A single glutamine stands among the glutamates on a helical face of our target, phosphoribosyl-ATP diphosphatase from Pseudomonadota. Its amide can both give and accept hydrogen bonds. To one side of it the surface is mostly acidic, and to the other it turns to alanine, valine and isoleucine.

Here is the target: MTNQDKVQEFMETFGQTVQSYPGFPERETLDLRLELIQEEVAELIAGVAKKDFENVAKELVDILYVVYGMGHSLGINLDQCFAEVHRSNMSKLEDGRVLYRPDGKVMKGKYYSPAVLEGIIGQP

And here is the starting design, a minibinder of 70 residues: DDDDERLQKIARTQLRSMASLFKAMKENGTLTDKSRKRIKKSAGPLLDYLGSVDDEDDEEIKEFKKEMNE

Predicted starting complex, target first:
């Protein structure tokens, strides 16, 4: 089971909205999903402020959990979107090497192509 | 030090985002008792970290802090 599948299993078990089609859910669901993400980010920040390394690790996983949760509520296959974004990010390489700007930032190599999610996410 | 100032700015930005969503949920009628409790639990450590009263708080932040301290 992938992490995306584990989060779907949790949501279905506890009666949370999982959409099989892409689209914005009811306002109540959308507001709840935004709230959950904000809460985990707040807890991550607090963990960093306390220098509580174990809690930071836990809150990072909670952020992953609620992000996948919002993906399921929107009917988005985040793992497929992630693979396309990863392909795009890796296309910054030129001949297997990272190119750097004079300021030290990663350059987009000549083969760079931006991520295209339209076919993955479908139509709402 | 400078690292603490930066982290405090990040915490204030997050607190502002939470206050804005909290207000929107109240206005939309989507704020439940469960959400109020979760928000209070999660905002508390940020408020404790920022501890000192910030005179630069706007009305939205002041109202949110009032709700979190009731």
């Amino acid at each position: 089971m992938t992490n995306q599948d584990k989060v779907q299993e949790f949501m279905e078990t506890f009666g949370q909205t999982v959409q099989s089609y892409p689209g914005f859910p009811e306002r109540e669901t959308l507001d709840l999903r935004l709230e959950l993400i904000q809460e985990e980010v707040a807890e991550l920040i607090a963990g960093v402020a306390k220098k509580d390394f174990e809690n930071v690790a836990k809150e990072l996983v909670d952020i992953l959990y609620v992000v996948y949760g919002m993906g399921h509520s929107l009917g988005i296959n985040l793992d497929q979107c992630f693979a396309e974004v990863h392909r795009s990010n890796m296309s910054k390489l030129e001949d297997g090497r990272v190119l750097y700007r004079p300021d030290g930032k990663v350059m987009k190599g000549k083969y760079y192509s931006p991520a295209v999610l339209e076919g993955i996410i479908g139509q709402p | 030090d400078d690292d603490d100032e930066r982290l405090q700015k990040i915490a204030r930005t997050q607190l502002r985002s939470m206050a804005s969503l909290f207000k929107a949920m109240k206005e939309n009628g989507t704020l439940t008792d469960k959400s109020r409790k979760r928000i209070k639990k999660s905002a508390g450590p940020l408020l404790d970290y920022l501890g000192s009263v910030d005179d630069e708080d706007d009305e939205e932040i002041k109202e949110f802090k009032k709700e979190m301290n009731e």

Every structure and binding effect we discuss is a computational prediction, and none is a laboratory measurement.

The glutamine is the target's Q38. The binder's first helix runs past it, with Q14, S17, M18 and L21 gathered around it, while L7 and I10 cover the target's nonpolar stretch from I45 to A49. The binder's second helix brings S35, R38 and S42 to the target's E35, E39 and E43, then rests L46 and Y49 on the nonpolar stretch. Each trial changes the best design so far, which we call the reference, and every swap is made in the binder.

We begin with Q14H, in the first helix, and it gives a better predicted binder. The glutamine hydrogen-bonds to the backbone of the target's Q38 and lies against V41, A42 and I45. Histidine keeps all of that and also packs against Q38 itself. A flat ring with polar nitrogens plausibly suits a spot that needs both a hydrogen bond and a snug fit. H14 goes into the reference.

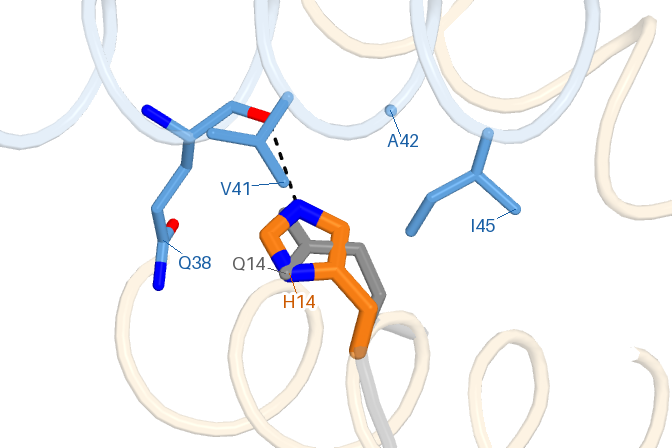
Q14H beside the target's Q38, V41, A42 and I45, with the old side chain in gray, the new one in orange and target residues in blue. Only one of the repeated predictions is pictured each time, with dashes for its possible hydrogen bonds; the text counts only contacts that most of the models share.

Next, S17Q in the first helix comes together with L46M in the second, for a large predicted loss. In the reference, S17 makes a backbone hydrogen bond to the target's Q38, and L46 sits on the target's A42 and I45. The variant cannot be placed on the target with confidence. Either the longer glutamine or the more flexible methionine could upset the fit, and we cannot separate them. Both are dropped.

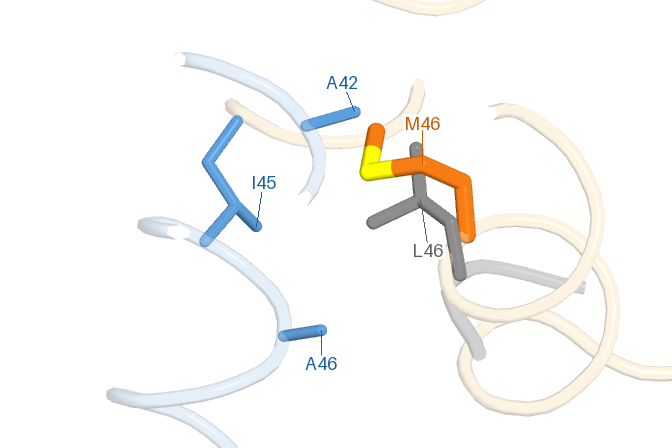
L46M, shown with the target's A42, I45 and A46.

N28W, at the end of the first helix, is predicted to destabilize the complex severely. The asparagine rests against the target's R27, and with tryptophan no reliable binding arrangement emerges. Tryptophan often stacks well on arginine, but its double ring may be too bulky for this polar edge. We keep N28.

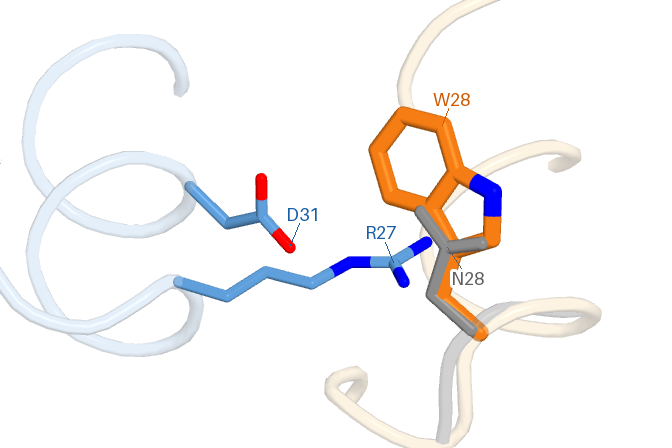
N28W near the target's R27 and D31.

With I39M, in the second helix, predicted binding is about the same. Methionine leans on the target's E35 just as isoleucine does, and a backbone hydrogen bond to E39 appears without any clear benefit. The position seems to accept either nonpolar shape, and the reference keeps isoleucine.

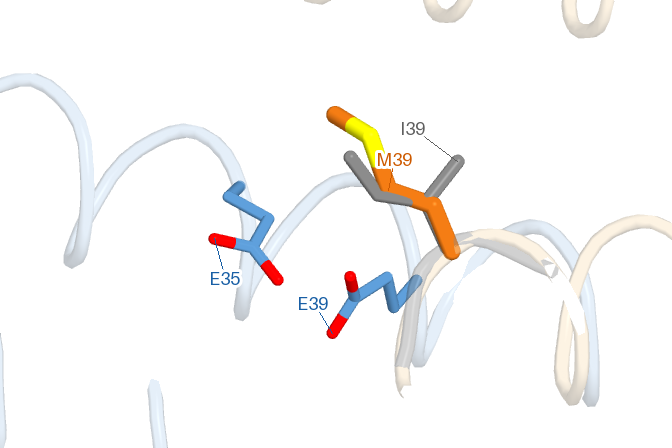
I39M next to the target's E35 and E39.

Now we pair L7I, in the first helix, with R38Y, in the second, and get a far poorer predicted binder. L7 covers the target's V48 and A49, while the binder's R38 forms salt bridges with E35 and E39 and packs against L36 and E39. After the swaps, the binder's position is uncertain. Tyrosine has no positive charge to offer the glutamates, which makes it a natural suspect, but isoleucine also branches closer to the backbone than leucine and may share the blame. Neither swap stays.

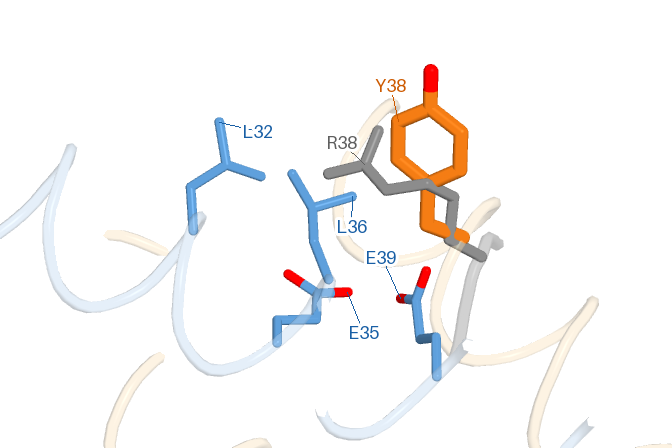
R38Y among the target's L32, E35, L36 and E39.

Back in the first helix, H14T brings a predicted loss. Threonine still touches the target's A42 and I45, but gives up V41, the packing on Q38 and the hydrogen bond to its backbone. The effect spreads, as the binder's S17 loses its backbone hydrogen bond to Q38 and M18 loses its contact there. Threonine is probably too short to reach across this spot, so histidine remains.

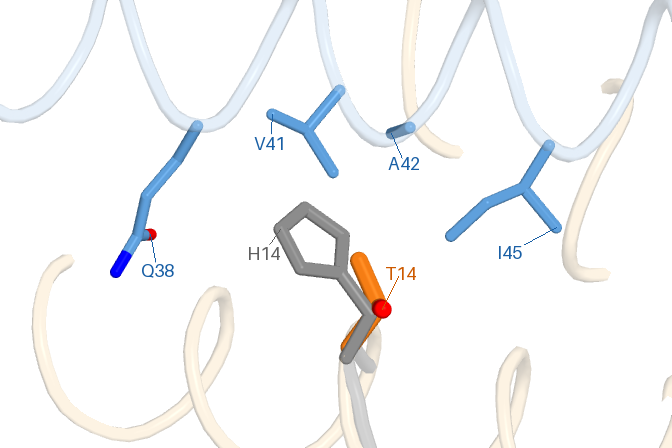
H14T with the target's Q38, V41, A42 and I45.

S42P, within the second helix, is predicted to destabilize the complex greatly. The serine lies against the target's E39 and E43, and the proline variant has no dependable placement. Proline lacks the backbone NH that a helix uses for hydrogen bonding, so it may distort the segment facing these glutamates. We leave it behind.

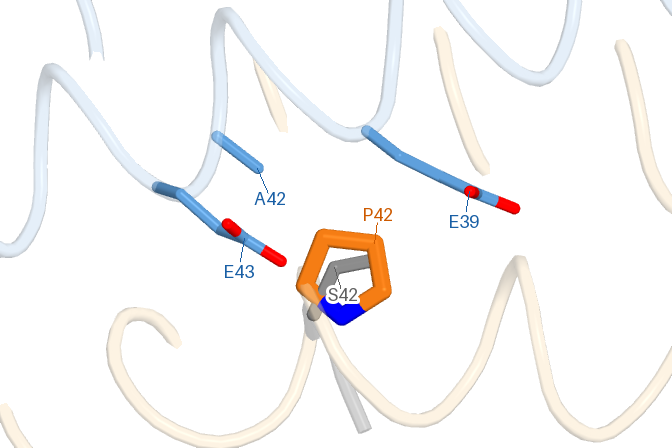
S42P, with the variant laid onto the earlier design's pose, beside the target's E39, A42 and E43.

At the same position, S42K makes a poorer predicted binder. Lysine looks like a good match for the target's E39 and E43, yet it only packs against them, as serine does, and forms no salt bridge. Meanwhile the binder's I10, over on the first helix, loses touch with the target's I45. Perhaps fitting in the long side chain shifts the binder. The reference keeps its serine.

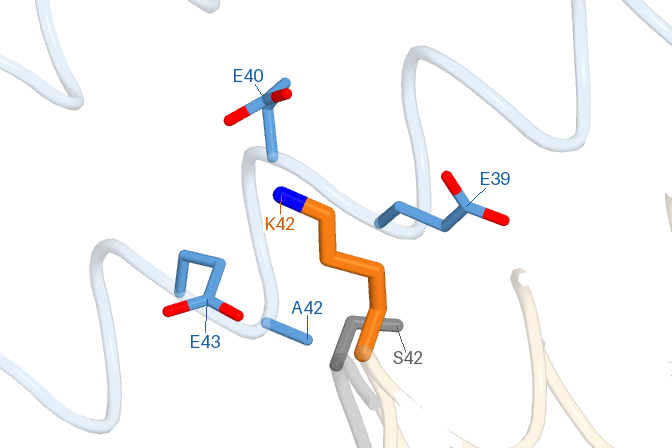
S42K facing the target's E39, E40, A42 and E43.

M18L, in the middle of the first helix, produces a large predicted loss. Methionine lies across the target's Q38 and A42, whereas the leucine variant gives no trustworthy model of the complex. The two side chains are similarly nonpolar, so shape is the likelier explanation: a slender, flexible chain may fit where a forked one cannot. M18 stays.

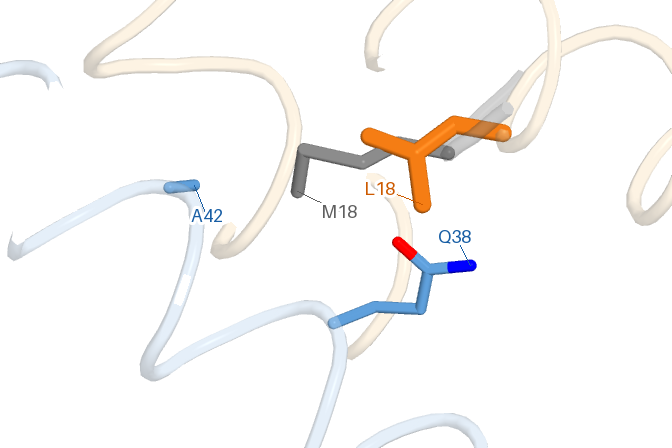
M18L by the target's Q38 and A42.

We return to the end of the first helix with N28H, which is predicted to stabilize the complex. Histidine keeps the asparagine's contact with the target's R27 and adds a hydrogen bond to D31. Set beside the tryptophan result, this suggests room for a compact ring whose nitrogen can meet the aspartate. The reference now carries H14 and H28.

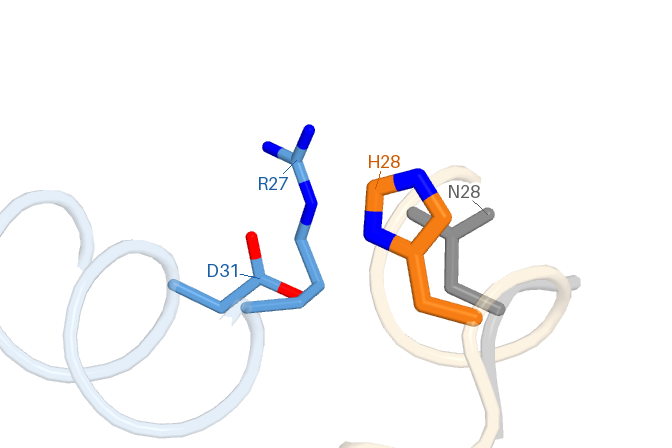
N28H alongside the target's R27 and D31.

E70Q, at the binder's C-terminus, leaves predicted binding essentially unchanged. Neither side chain makes lasting contact with the target, so removing this negative charge seems to matter little, even with an acidic partner. We do not carry it forward.

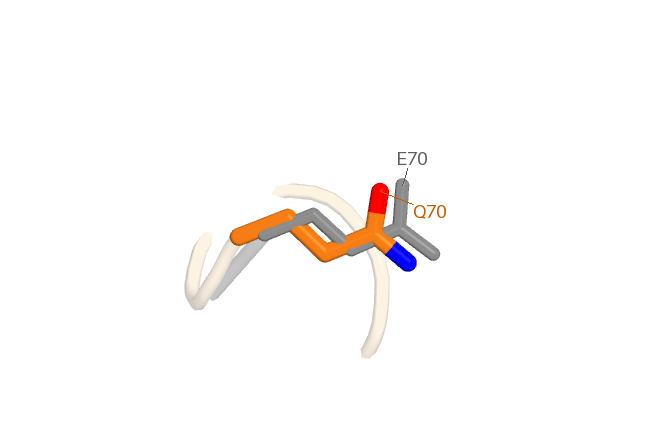
E70Q, with no target residue close enough to be drawn.

The next trial combines S42A and P45L, both in the second helix, and the result is a predicted gain. Alanine keeps the serine's contact with the target's E39 but lets go of E43. The proline only grazes the target's A46, whereas leucine settles against both A46 and E43. Elsewhere, the binder's I39 gains a backbone hydrogen bond to E39, and its L46 loses contact with the target's A46.

Alanine and leucine both favor a helix more than the residues they replace, and leucine offers more nonpolar surface, so a steadier helix and fuller packing may both contribute. Since the swaps arrive together, neither can claim the credit alone. Both enter the reference.

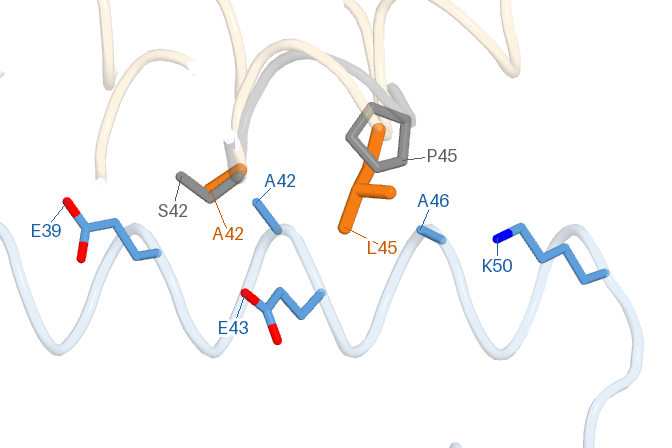
S42A and P45L along the target's E39, A42, E43, A46 and K50.

R12K, in the first helix, makes no appreciable difference to predicted binding. One positive side chain replaces another, and neither engages the target consistently. The reference keeps R12.

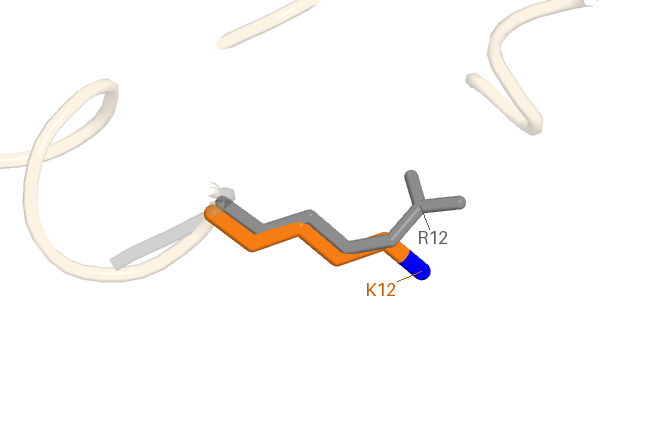
R12K, with no target residue near enough to show.

In the second helix, L46F yields a much poorer predicted binder. Leucine fits against the target's A42 and I45, and with phenylalanine the way the two proteins meet is left in doubt. The larger, rigid ring may not fit the space available. The earlier variant containing L46M also fares badly, though S17Q clouds that comparison. Leucine stays.

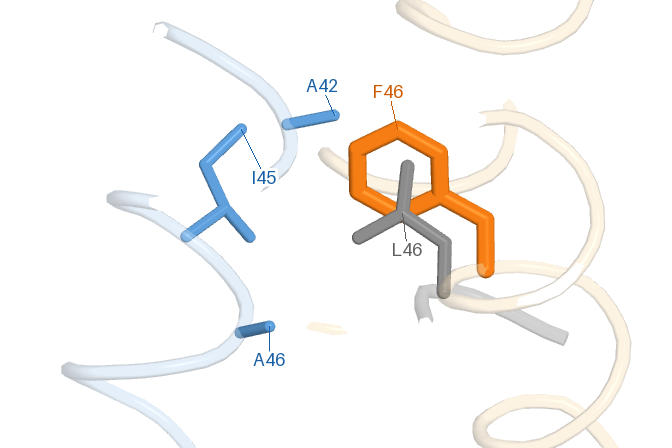
L46F over the target's A42, I45 and A46.

T13N, in the first helix, and S52E, in a loop, together give neither a predicted gain nor a loss. Both positions lack steady contact with the target, before and after. Position 13 is right next to the binder's H14, a reminder that neighbors on a helix point in different directions. Neither swap is kept.

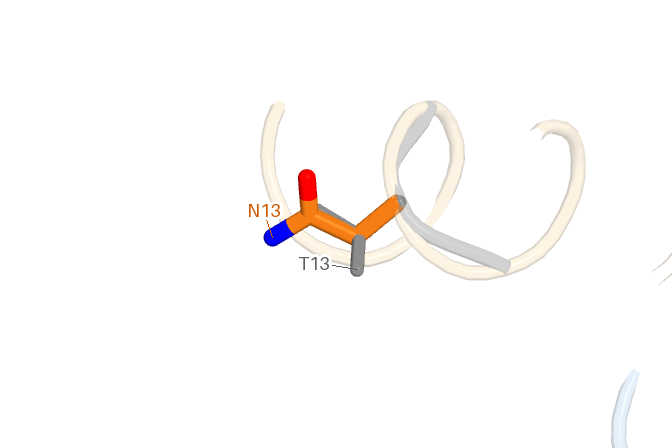
T13N, with no target residue within drawing range.

For M68I, in the third helix, the prediction again stays about level. Neither methionine nor isoleucine has a stable contact with the target here, so the change of shape apparently goes unfelt at the interface. We keep M68.

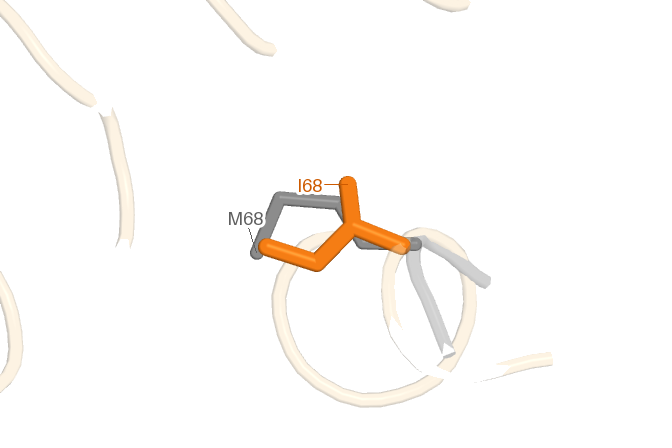
M68I, with no target residue nearby to draw.

H14Q restores the starting residue in the first helix, and it is predicted to destabilize the complex. Glutamine retains the hydrogen bond to the backbone of the target's Q38 and the contacts with V41, A42 and I45. What disappears is the ring's packing against Q38, along with a hydrogen bond from the binder's S17 to that residue. The preference for histidine thus holds in a changed design, probably because the ring adds close packing to the hydrogen bond. H14 remains.

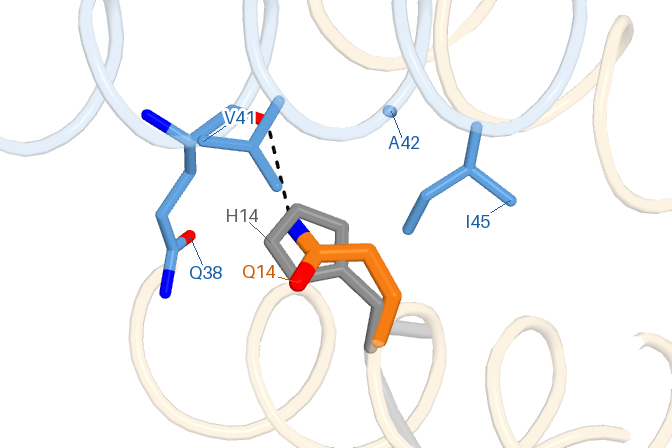
H14Q against the target's Q38, V41, A42 and I45.

R38K, in the second helix, gives a large predicted loss. Arginine forms salt bridges with the target's E35 and E39 and packs against L36 and E39. Lysine has the same charge but keeps only the packing on E39, and the binder's I39 loses its backbone hydrogen bond to that glutamate. Arginine's longer reach and broad guanidinium group probably let it span the acids in a way lysine cannot. This also fits the earlier result for the variant containing R38Y. The arginine stays.

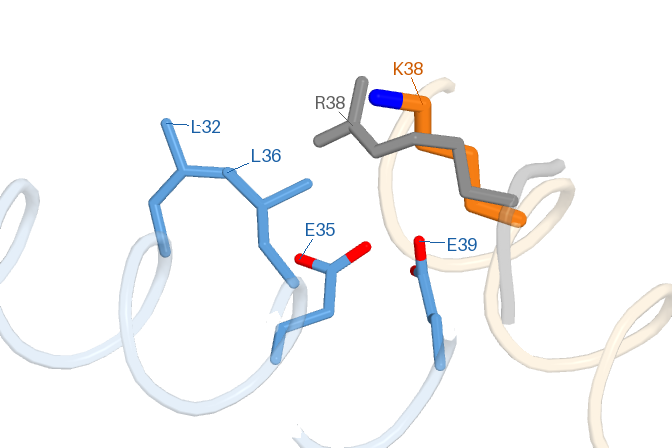
R38K amid the target's L32, E35, L36 and E39.

The best design overall carries Q14H, N28H, S42A and P45L. It is a far better predicted binder than the start, and its interface is modelled with confidence.

Its sequence is: DDDDERLQKIARTHLRSMASLFKAMKEHGTLTDKSRKRIKKAAGLLLDYLGSVDDEDDEEIKEFKKEMNE

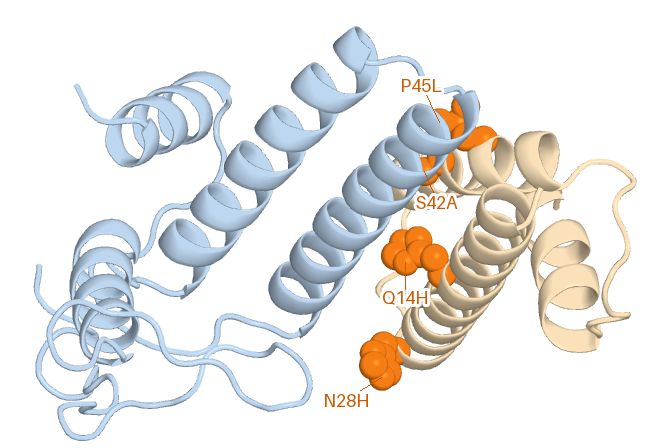
The whole final complex, with the target in pale blue, the binder in pale orange and the side chains that differ from the start as orange spheres.

So what does this target want from a binder? Around the target's Q38, the predictions favor histidine at binder position 14, where it can hydrogen-bond to the backbone while packing closely, and unbranched methionine at 18. The binder's S17 and L21 complete that cluster. At the edge formed by the target's R27 and D31, they favor a compact, hydrogen-bonding histidine at binder position 28, beside T30.

Across the target's E35 and E39, the predictions favor arginine at binder position 38, and positive charge alone is not enough. Further along that helix they favor alanine at 42 and leucine at 45, taken as a pair, followed by leucine at 46 against the target's A42 and I45. The binder's L7, I10 and Y49 cover the rest of the nonpolar stretch, though none is tested on its own.

In the binder, the predictions argue against large aromatics at 28 and 46, short threonine at 14, leucine at 18, lysine at 38, and proline or lysine at 42. The swaps tried away from the interface change little. What they favor throughout is a side chain whose reach and shape fit its spot, since matching charge or hydrophobicity alone does not preserve predicted binding.